# Tuning an antibody against a DUF2187 domain-containing protein

The starting design is an antibody Fv that sits across the strands of a DUF2187 domain-containing protein.

Target: MKIGKIEIKEGDKIRFMIGIRIFIGTIKQITEYNDVIVEDLLGNIIAFKPRNAKFIQLLTEEEWNRILERYNQNKK

Starting design: VH: EVQLLESGGRLVQPGGSLTLSCAASGFTFSNYDMSWLRQAPGKGLEWVSGISTDSKFTYYAASVKGRFTISRDNSKNTLYLQMNSLTADDTAVYYCAKFRQPGTVVDTLDYWGQGTLVTVSS VL: DIQMTQSPSTLSASVGDRVNITCRASQSISDDLAWYQQKPGKAPKFLMYKASTLHTGVPSRFSGSGSGTEFTLTISSLQPDDFATYYCQHYYIFPGTFGQGTKVEIK

The predicted pose of the binder on its target:
């Protein structure tokens, strides 16, 4: 699936904005009705239409691992 | 005509368990994502849980996550909610509802059942 | 989460009155807003989606307006069947949330 110039698929680690909120998570599914289903760092499932998301960024494995490390340290 | 009929609500003690059922008719059940919602006496509407057409994805409000399990049987046109570790805060009328468009939860709920009352009282 | 705040909480009106109910979102939700009607002891009834598109069978005296953060449900000439509690709901991101409700009572 394309959102703007970015191709996304199941398993991608993404950062994106909906309204004023920033979300970070893993794409679990992209449905045939273009629901993008994401599991966030807390394990919550959210879903959205591509047109409602802004500043979608595919995260590299290194970027994702750094985010996970900071998250786990802050949850102590 | 679209019909949703909940059943299974009753009085239970705190810590108890209960399964709700919702019988669906008048539409192709397997094409639609489904949801449970609730309304405590004298209070507003609260979303509880949702499930995709194929059960691959289940969704829970923070207040029920880990205690409630949503499921569906597309061969029986039935939606279920297993409720465990019930507390007084779970006392509500529980509604079964259908998402408006096939295969999406990023939508509103166009048909609701009449509800079934769950009372959790010591 | 996106919070939905309705005003007023309660509104007293007479048959024939023009009634406006306001719903405010804590952030922009575009026009991804639905309205529901609920009578005591009954299930919610779906009225409209996309802020202004009426569901099948909803009388034309109901209308909706707004986008972004501010939305209004209007009943142009209140009928006896319209005394109920009204809820807004966003569906901009799943899960959507509901307003706390506006009760329309007979004056």
């Amino acid at each position: 699936m394309k959102i703007g110039k970015i191709e996304i698929k199941e398993g991608d680690k993404i950062r994106f904005m909906i309204g004023i909120r920033i979300f970070i998570g893993t794409i679990k599914q992209i449905t045939e009705y273009n629901d993008v289903i994401v599991e966030d760092l807390l394990g919550n499932i959210i879903a959205f239409k591509p047109r409602n998301a802004k500043f979608i960024q595919l995260l590299t494995e290194e970027e994702w691992n750094r985010i996970l490390e900071r998250y786990n340290q802050n949850k102590k | 005509e679209v019909q949703l009929l909940e059943s299974g609500g009753r009085l239970v003690q705190p810590g108890g368990s209960l399964t709700l059922s919702c019988a669906a008719s008048g539409f192709t059940f397997s094409n639609y994502d489904m949801s449970w919602l609730r309304q405590a006496p004298g209070k507003g509407l609260e979303w509880v849980s949702g499930i995709s057409t194929d059960s691959k994805f289940t969704y829970y409000a923070a207040s029920v996550k880990g205690r409630f399990t949503i499921s569906r049987d597309n061969s029986k046109n039935t939606l279920y909610l297993q409720m465990n570790s019930l507390t007084a805060d779970d006392t509500a009328v529980y509604y079964c509802a259908k998402f408006r468009q096939p295969g999406t939860v990023v939508d509103t709920l166009d048909y609701w059942g009449q509800g079934t009352l769950v009372t959790v009282s010591s | 989460d996106i919070q939905m705040t309705q005003s007023p909480s309660t509104l007293s009106a007479s048959v024939g009155d023009r009634v406006n109910i306001t719903c405010r979102a804590s952030q922009s939700i575009s026009d991804d807003l639905a309205w529901y009607q609920q009578k005591p002891g009954k299930a919610p009834k779906f009225l409209m989606y996309k802020a202004s598109t009426l569901h099948t069978g909803v009388p034309s005296r109901f209308s909706g307006s707004g986008s972004g953060t501010e939305f209004t449900l209007t009943i142009s000439s209140l009928q006896p069947d319209d005394f109920a509690t009204y809820y807004c709901q966003h569906y901009y991101i799943f899960p959507g949330t509901f307003g706390q409700g506006t009760k329309v009572e007979i004056k």

Antibody residues are marked HC (heavy chain) or LC (light chain) and numbered sequentially along each chain. HC Val106 rests on target Asp35, Ala47, Phe48 and Lys49, while HC Phe57 and Tyr59 cover target Ile37 and Ile45. LC Tyr92 and Ile93 meet target Ile18, LC Phe94 pairs backbones with target Ala47, and LC Asp1 forms a salt bridge with target Arg21.

All structures and binding effects here are computed guesses, not measurements. Each round mutates the best design so far, called the parent.

## Round 1: HC Phe57Arg

Q: HC Phe57 lies against target Lys28, Gln29 and Ile37. Is the Phe57Arg variant predicted to bind worse than the parent?

A: No, it is modelled as equivalent, and the parent stays. Arginine keeps only target Gln29, suggesting that the ring is dispensable.

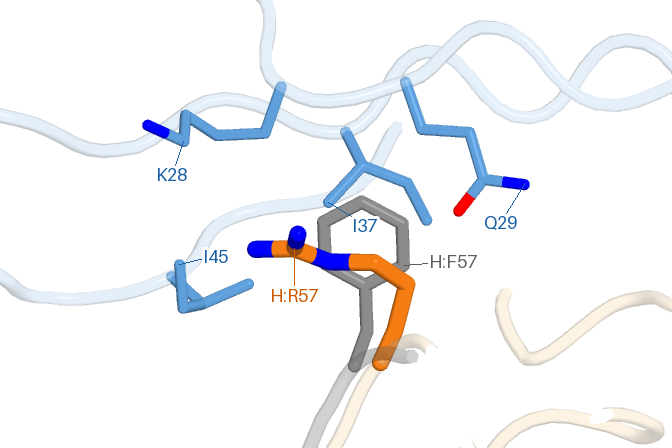
HC Phe57Arg, old side chain gray and new orange, with target Lys28, Gln29, Ile37 and Ile45 in blue. Dashes in these pictures mark polar contacts in a single prediction; only those that persist from model to model count as bonds in the text.

## Round 2: HC Val106Asp

Q: HC Val106 nestles among target Asp35, Ala47, Phe48 and Lys49. Is Val106Asp expected to increase affinity?

A: No; a large decrease is expected, so it is dropped. No reliable pose emerges. Burying a carboxylate beside target Asp35 is probably costly.

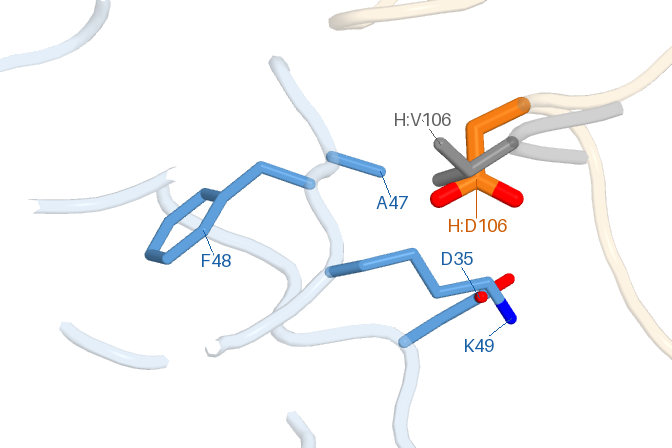
HC Val106Asp laid onto the parent's pose, with target Asp35, Ala47, Phe48 and Lys49.

## Round 3: HC Val106Leu/LC Ile93Glu

Q: HC Val106 occupies that same patch, and LC Ile93 touches target Ile18 and Phe23. What happens to binding with HC Val106Leu/LC Ile93Glu?

A: It is predicted to fall, and the parent stays. The antibody's placement becomes uncertain. Glutamate plausibly suits its hydrophobic neighbours poorly, though this round cannot separate the mutations.

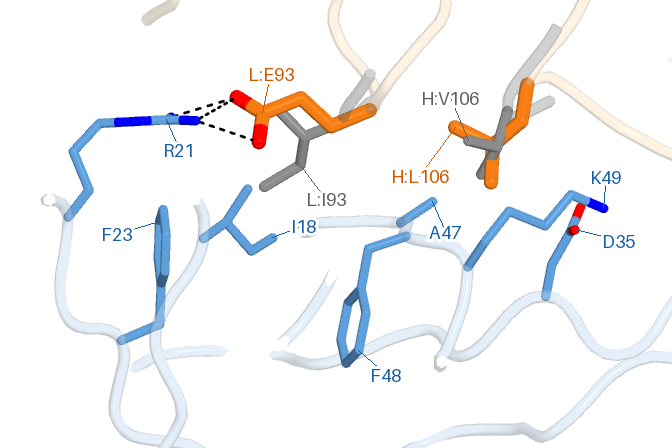
HC Val106Leu/LC Ile93Glu with target Ile18, Phe23, Asp35 and Phe48.

## Round 4: HC Tyr59Phe

Q: HC Tyr59 leans on target Ile45. Does Tyr59Phe bind worse than the parent?

A: No, it is predicted to be equivalent and is not kept. The ring now also reaches target Ile37, and the hydroxyl seems unimportant here.

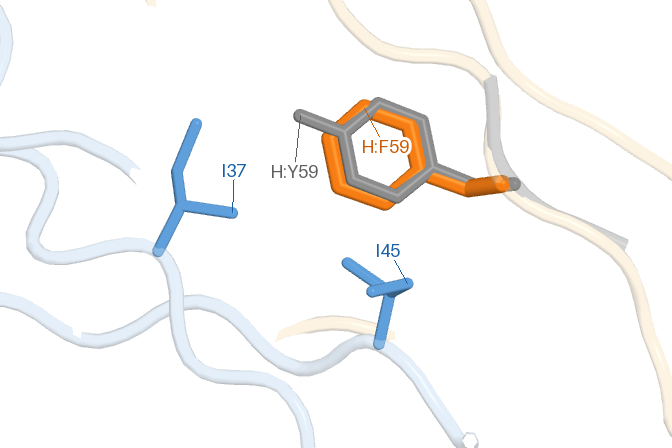
HC Tyr59Phe with target Ile37 and Ile45.

## Round 5: HC Thr58Asn/Thr104Phe

Q: HC Thr58 grazes target Ile45, and HC Thr104 hydrogen-bonds to target Asp35 and Lys49. Is Thr58Asn/Thr104Phe expected to raise affinity?

A: No; a large drop is expected, and both are discarded. The complex has no dependable pose. A bulky ring replacing a hydroxyl between two charges could be responsible, but so could the asparagine.

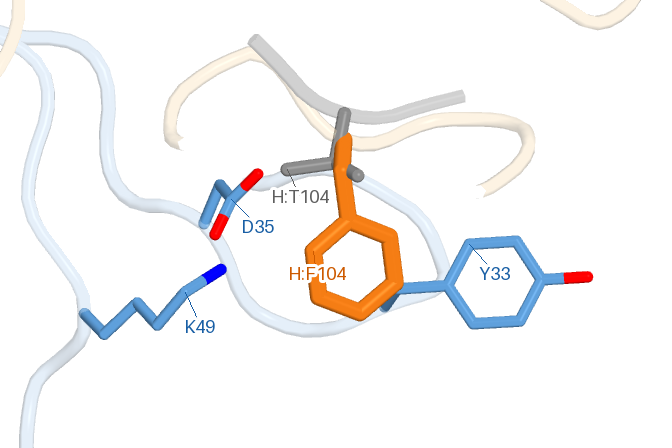
HC Thr104Phe with target Tyr33, Asp35 and Lys49.

## Round 6: HC Val106Leu/LC Gln27Tyr

Q: HC Val106 sits on the patch around target Phe48, while LC Gln27 only brushes target Ile18 through Arg21. What happens to binding with HC Val106Leu/LC Gln27Tyr?

A: It is predicted to rise, making this the new parent. Leucine keeps valine's partners, and tyrosine touches target Gly19 and hydrogen-bonds to target Lys54. HC Asp33 also no longer sits near the like-charged target Asp35. Either mutation may help, and leucine's presence here points to glutamate as round 3's problem.

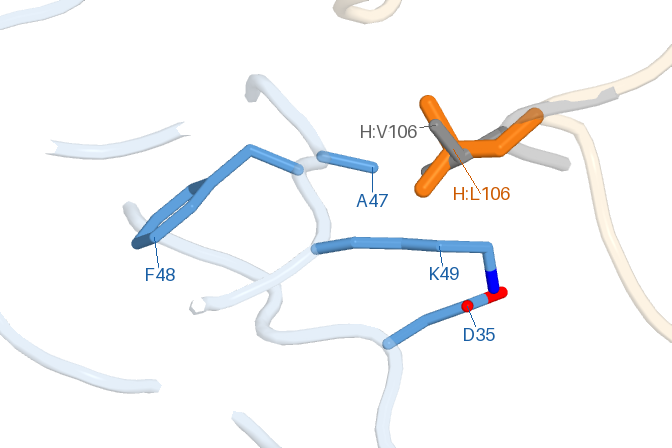
HC Val106Leu with target Asp35, Ala47, Phe48 and Lys49.

## Round 7: HC Gly103Arg

Q: HC Gly103 scarcely reaches target Tyr33 and Asp35. Is Gly103Arg worse at binding than the parent?

A: No, it is predicted to be better and is carried forward. Arginine forms a salt bridge with target Glu32, the likely source of the gain.

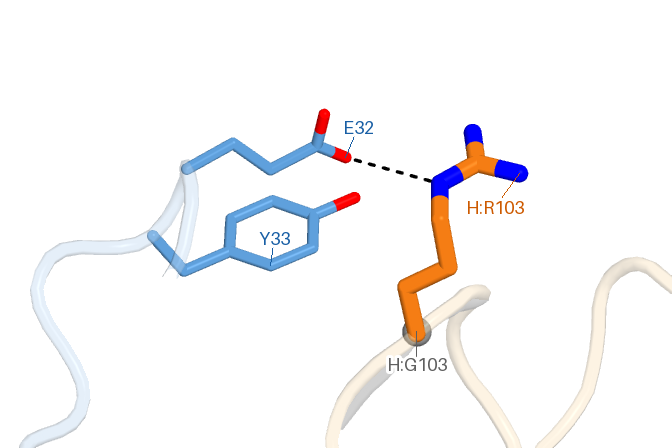
HC Gly103Arg with target Glu32 and Tyr33.

## Round 8: LC Phe94Ile

Q: LC Phe94 shares a backbone hydrogen bond with target Ala47. Is Phe94Ile expected to increase affinity?

A: No; a decrease is expected, so phenylalanine stays. The backbone bond survives, and the contacts do not explain the loss.

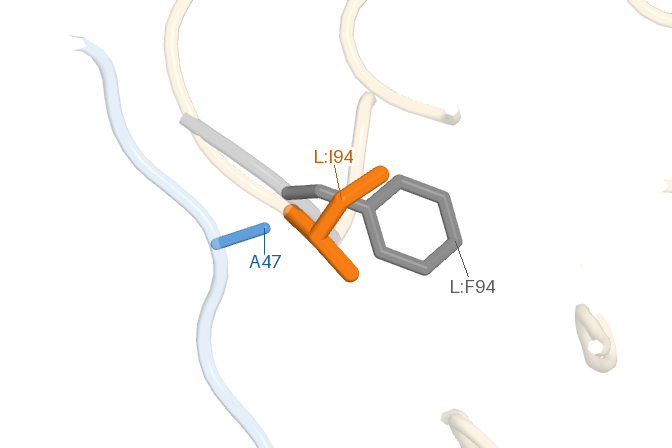
LC Phe94Ile with target Ala47.

## Round 9: HC Phe57Met/Thr104Ser/Val105Phe/LC Asp32Tyr

Q: HC Phe57 covers target Lys28, Gln29, Ile37 and Ile45, and HC Thr104 hydrogen-bonds to target Asp35. HC Val105 skims target Ala47, as LC Asp32 does target Asn52. What happens to binding when all four mutate?

A: It is predicted to go up, and all four are kept. HC Met57 holds target Ile37, HC Ser104 meets target Tyr33, and HC Phe105 spreads over target Ile37, Ile45 and Ala47. LC Tyr32 lies along target Lys49 and hydrogen-bonds to target Arg51. The new rings may fill underused space, but no single mutation can be credited.

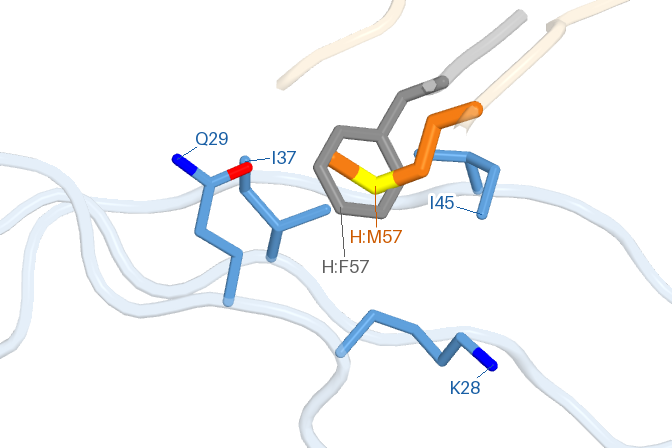
HC Phe57Met with target Lys28, Gln29, Ile37 and Ile45.

## Round 10: LC Tyr27Phe/Phe94Leu

Q: LC Tyr27 touches target Ile18 and Gly19, hydrogen-bonding to the former's backbone. LC Phe94 rests on target Ile45 and Ala47. Does Tyr27Phe/Phe94Leu bind worse than the parent?

A: Yes, it is predicted to be far worse and is dropped. The hydroxyl's bond disappears, LC Leu94 trades target Ile45 for Ile46, and HC Phe105 loses target Ile45 and Ala47. Together with round 8, this suggests that the ring at LC 94 matters.

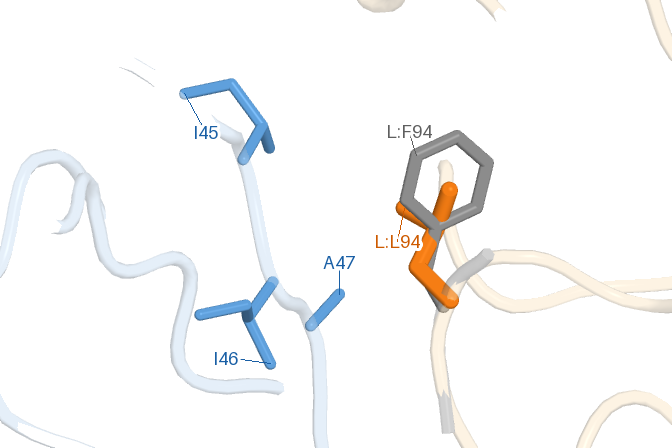
LC Phe94Leu with target Ile45, Ile46 and Ala47.

## Round 11: HC Arg103Leu/LC Tyr32Glu

Q: HC Arg103 pairs with target Glu32, and LC Tyr32 engages target Lys49 and Arg51. Is HC Arg103Leu/LC Tyr32Glu expected to strengthen binding?

A: No; a steep decline is expected, and the parent stays. No trustworthy pose is found, even though glutamate might seem to suit those basic neighbours. Losing the salt bridge, the ring or both could explain it.

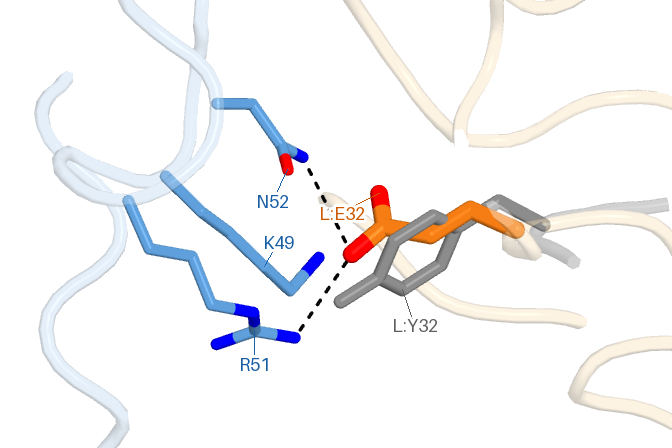
LC Tyr32Glu with target Lys49, Arg51 and Asn52.

## Round 12: HC Arg103Gly

Q: HC Arg103 bridges to target Glu32. What happens to binding with Arg103Gly alone?

A: It is predicted to fall sharply, so arginine stays. Glycine only grazes target Thr31 and Tyr33, and HC Leu106 loses target Ala47. The salt bridge appears to anchor this loop.

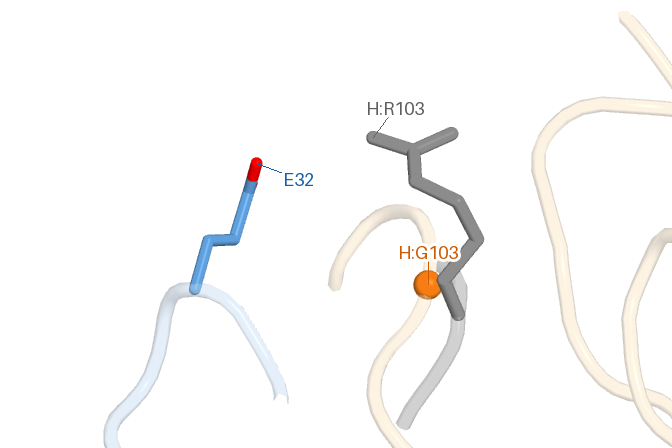
HC Arg103Gly with target Glu32.

## Round 13: LC Tyr92Phe

Q: LC Tyr92 contacts target Ile18 and Asn52, hydrogen-bonding to the latter's backbone. Is Tyr92Phe a worse binder than the parent?

A: No, it is computed to be equivalent, and the parent stays. The ring keeps both partners without the hydrogen bond, which apparently adds little.

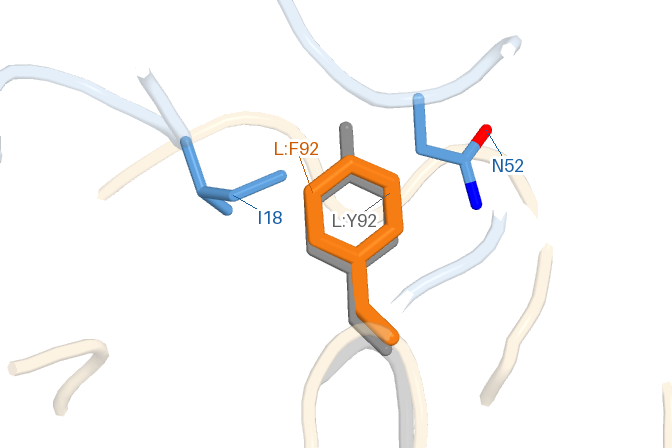
LC Tyr92Phe with target Ile18 and Asn52.

## Round 14: HC Asp33Asn

Q: HC Asp33 has no consistent target contact. Is Asp33Asn expected to increase affinity?

A: Yes, an increase is expected, and this becomes the parent. Asparagine has no consistent contact either, but HC Thr58 now pairs backbones with target Ile45, and the HC Tyr60 backbone bonds to target Asn44, while a few other contacts lapse. The effect seems indirect, perhaps through weaker repulsion from target Asp35.

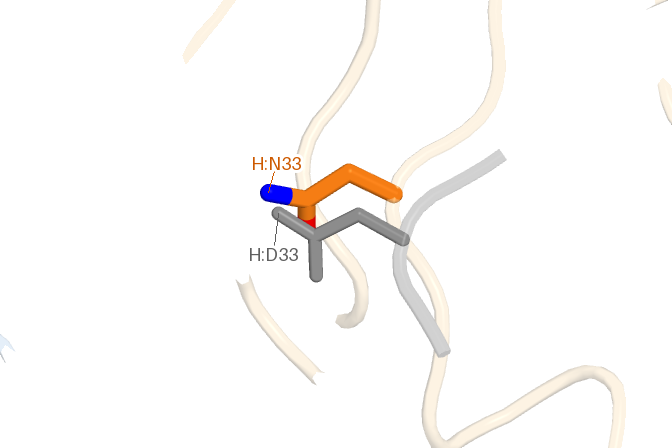
HC Asp33Asn, with no target residue near enough to draw.

## Round 15: LC Tyr92Leu

Q: LC Tyr92 still touches target Ile18 and Asn52. What happens to binding with Tyr92Leu?

A: It is predicted to stay put, and tyrosine remains. Leucine reaches only target Asn52, so even the ring seems optional.

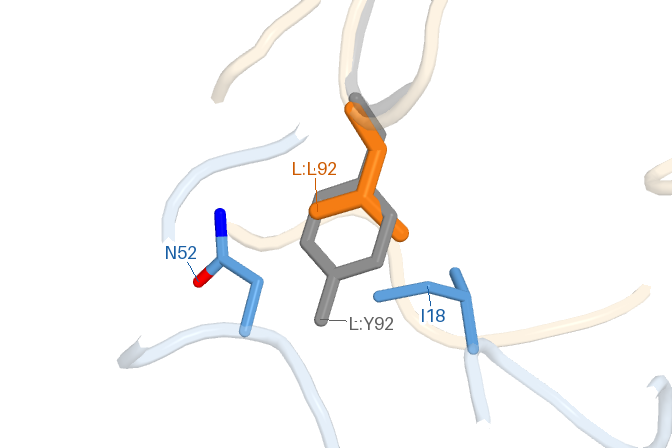
LC Tyr92Leu with target Ile18 and Asn52.

## Round 16: HC Ser104Arg

Q: HC Ser104 sits against target Tyr33. Does Ser104Arg bind worse than the parent?

A: No, it is modelled as equivalent and is not adopted. Arginine keeps target Tyr33 and gains a salt bridge with target Asp35, but approaches the positive target Lys49. Attraction and repulsion may cancel.

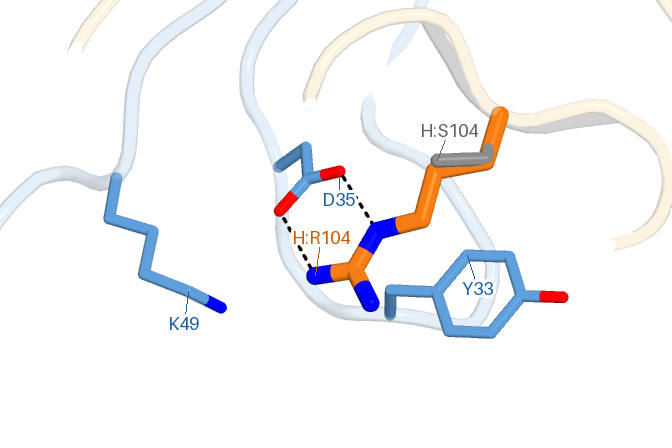
HC Ser104Arg with target Tyr33, Asp35 and Lys49.

## Round 17: LC Tyr27Gln

Q: LC Tyr27 lies on target Gly19 and Lys54. Is Tyr27Gln expected to raise affinity?

A: No; little change is expected, and the parent stays. Glutamine merely skims target Ile18, Gly19 and Ile20. Tyrosine thus seems dispensable by now, hinting that HC Leu106 mattered more in round 6.

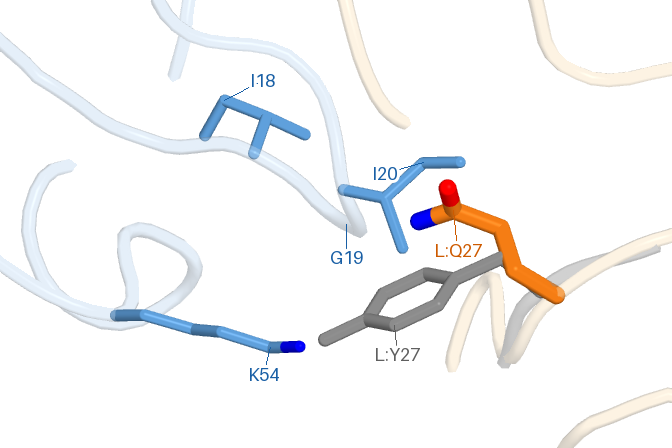
LC Tyr27Gln with target Ile18, Gly19, Ile20 and Lys54.

## Round 18: HC Tyr59Phe/Ser104Gln

Q: HC Tyr59 touches target Asn44, and HC Ser104 touches target Tyr33. What happens to binding with Tyr59Phe/Ser104Gln?

A: It is predicted to go down, and neither is kept. HC Gln104 adds a hydrogen bond to target Asp35, but HC Phe59 shifts to target Ile37 and Ile45, and round 14's backbone bonds vanish. That loss may explain the decline, though neither mutation is tested alone in this parent.

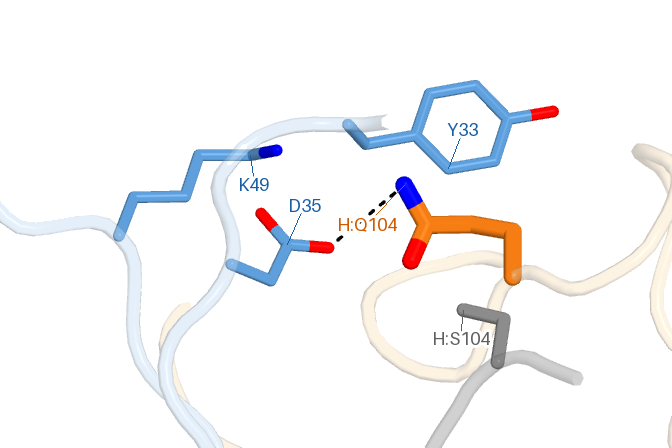
HC Ser104Gln with target Tyr33, Asp35 and Lys49.

## The resulting design

The best design comes from round 14 and is predicted to bind far better than the start, with a confidently modelled interface. It carries HC Asp33Asn/Phe57Met/Gly103Arg/Thr104Ser/Val105Phe/Val106Leu and LC Gln27Tyr/Asp32Tyr.

Final design: VH: EVQLLESGGRLVQPGGSLTLSCAASGFTFSNYNMSWLRQAPGKGLEWVSGISTDSKMTYYAASVKGRFTISRDNSKNTLYLQMNSLTADDTAVYYCAKFRQPRSFLDTLDYWGQGTLVTVSS VL: DIQMTQSPSTLSASVGDRVNITCRASYSISDYLAWYQQKPGKAPKFLMYKASTLHTGVPSRFSGSGSGTEFTLTISSLQPDDFATYYCQHYYIFPGTFGQGTKVEIK

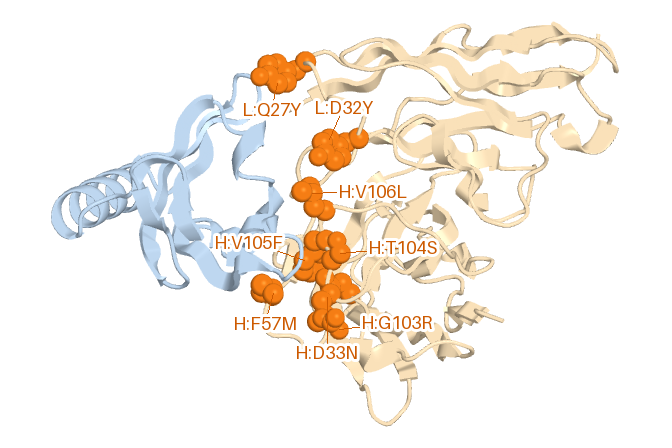
The final complex, target pale blue and binder pale orange, with mutated side chains as orange spheres.

## What this target wants

The predictions most clearly favor arginine at HC 103 to pair with target Glu32, and neutral asparagine over aspartate at HC 33. They also favor hydrophobic cover for the target strand from Ile45 to Phe48: leucine at HC 106, phenylalanine at LC 94 and probably isoleucine at LC 93. Rings at HC 105 and LC 32 and backbone pairing at HC 58 look useful, though none was isolated.

LC 27, LC 92 and HC 57 appear more forgiving, and HC 104 accepts serine or arginine. The predictions argue against acids at HC 106 and probably LC 93, against swapping the LC 94 ring for a branched aliphatic chain, and against giving up the salt bridge at HC 103.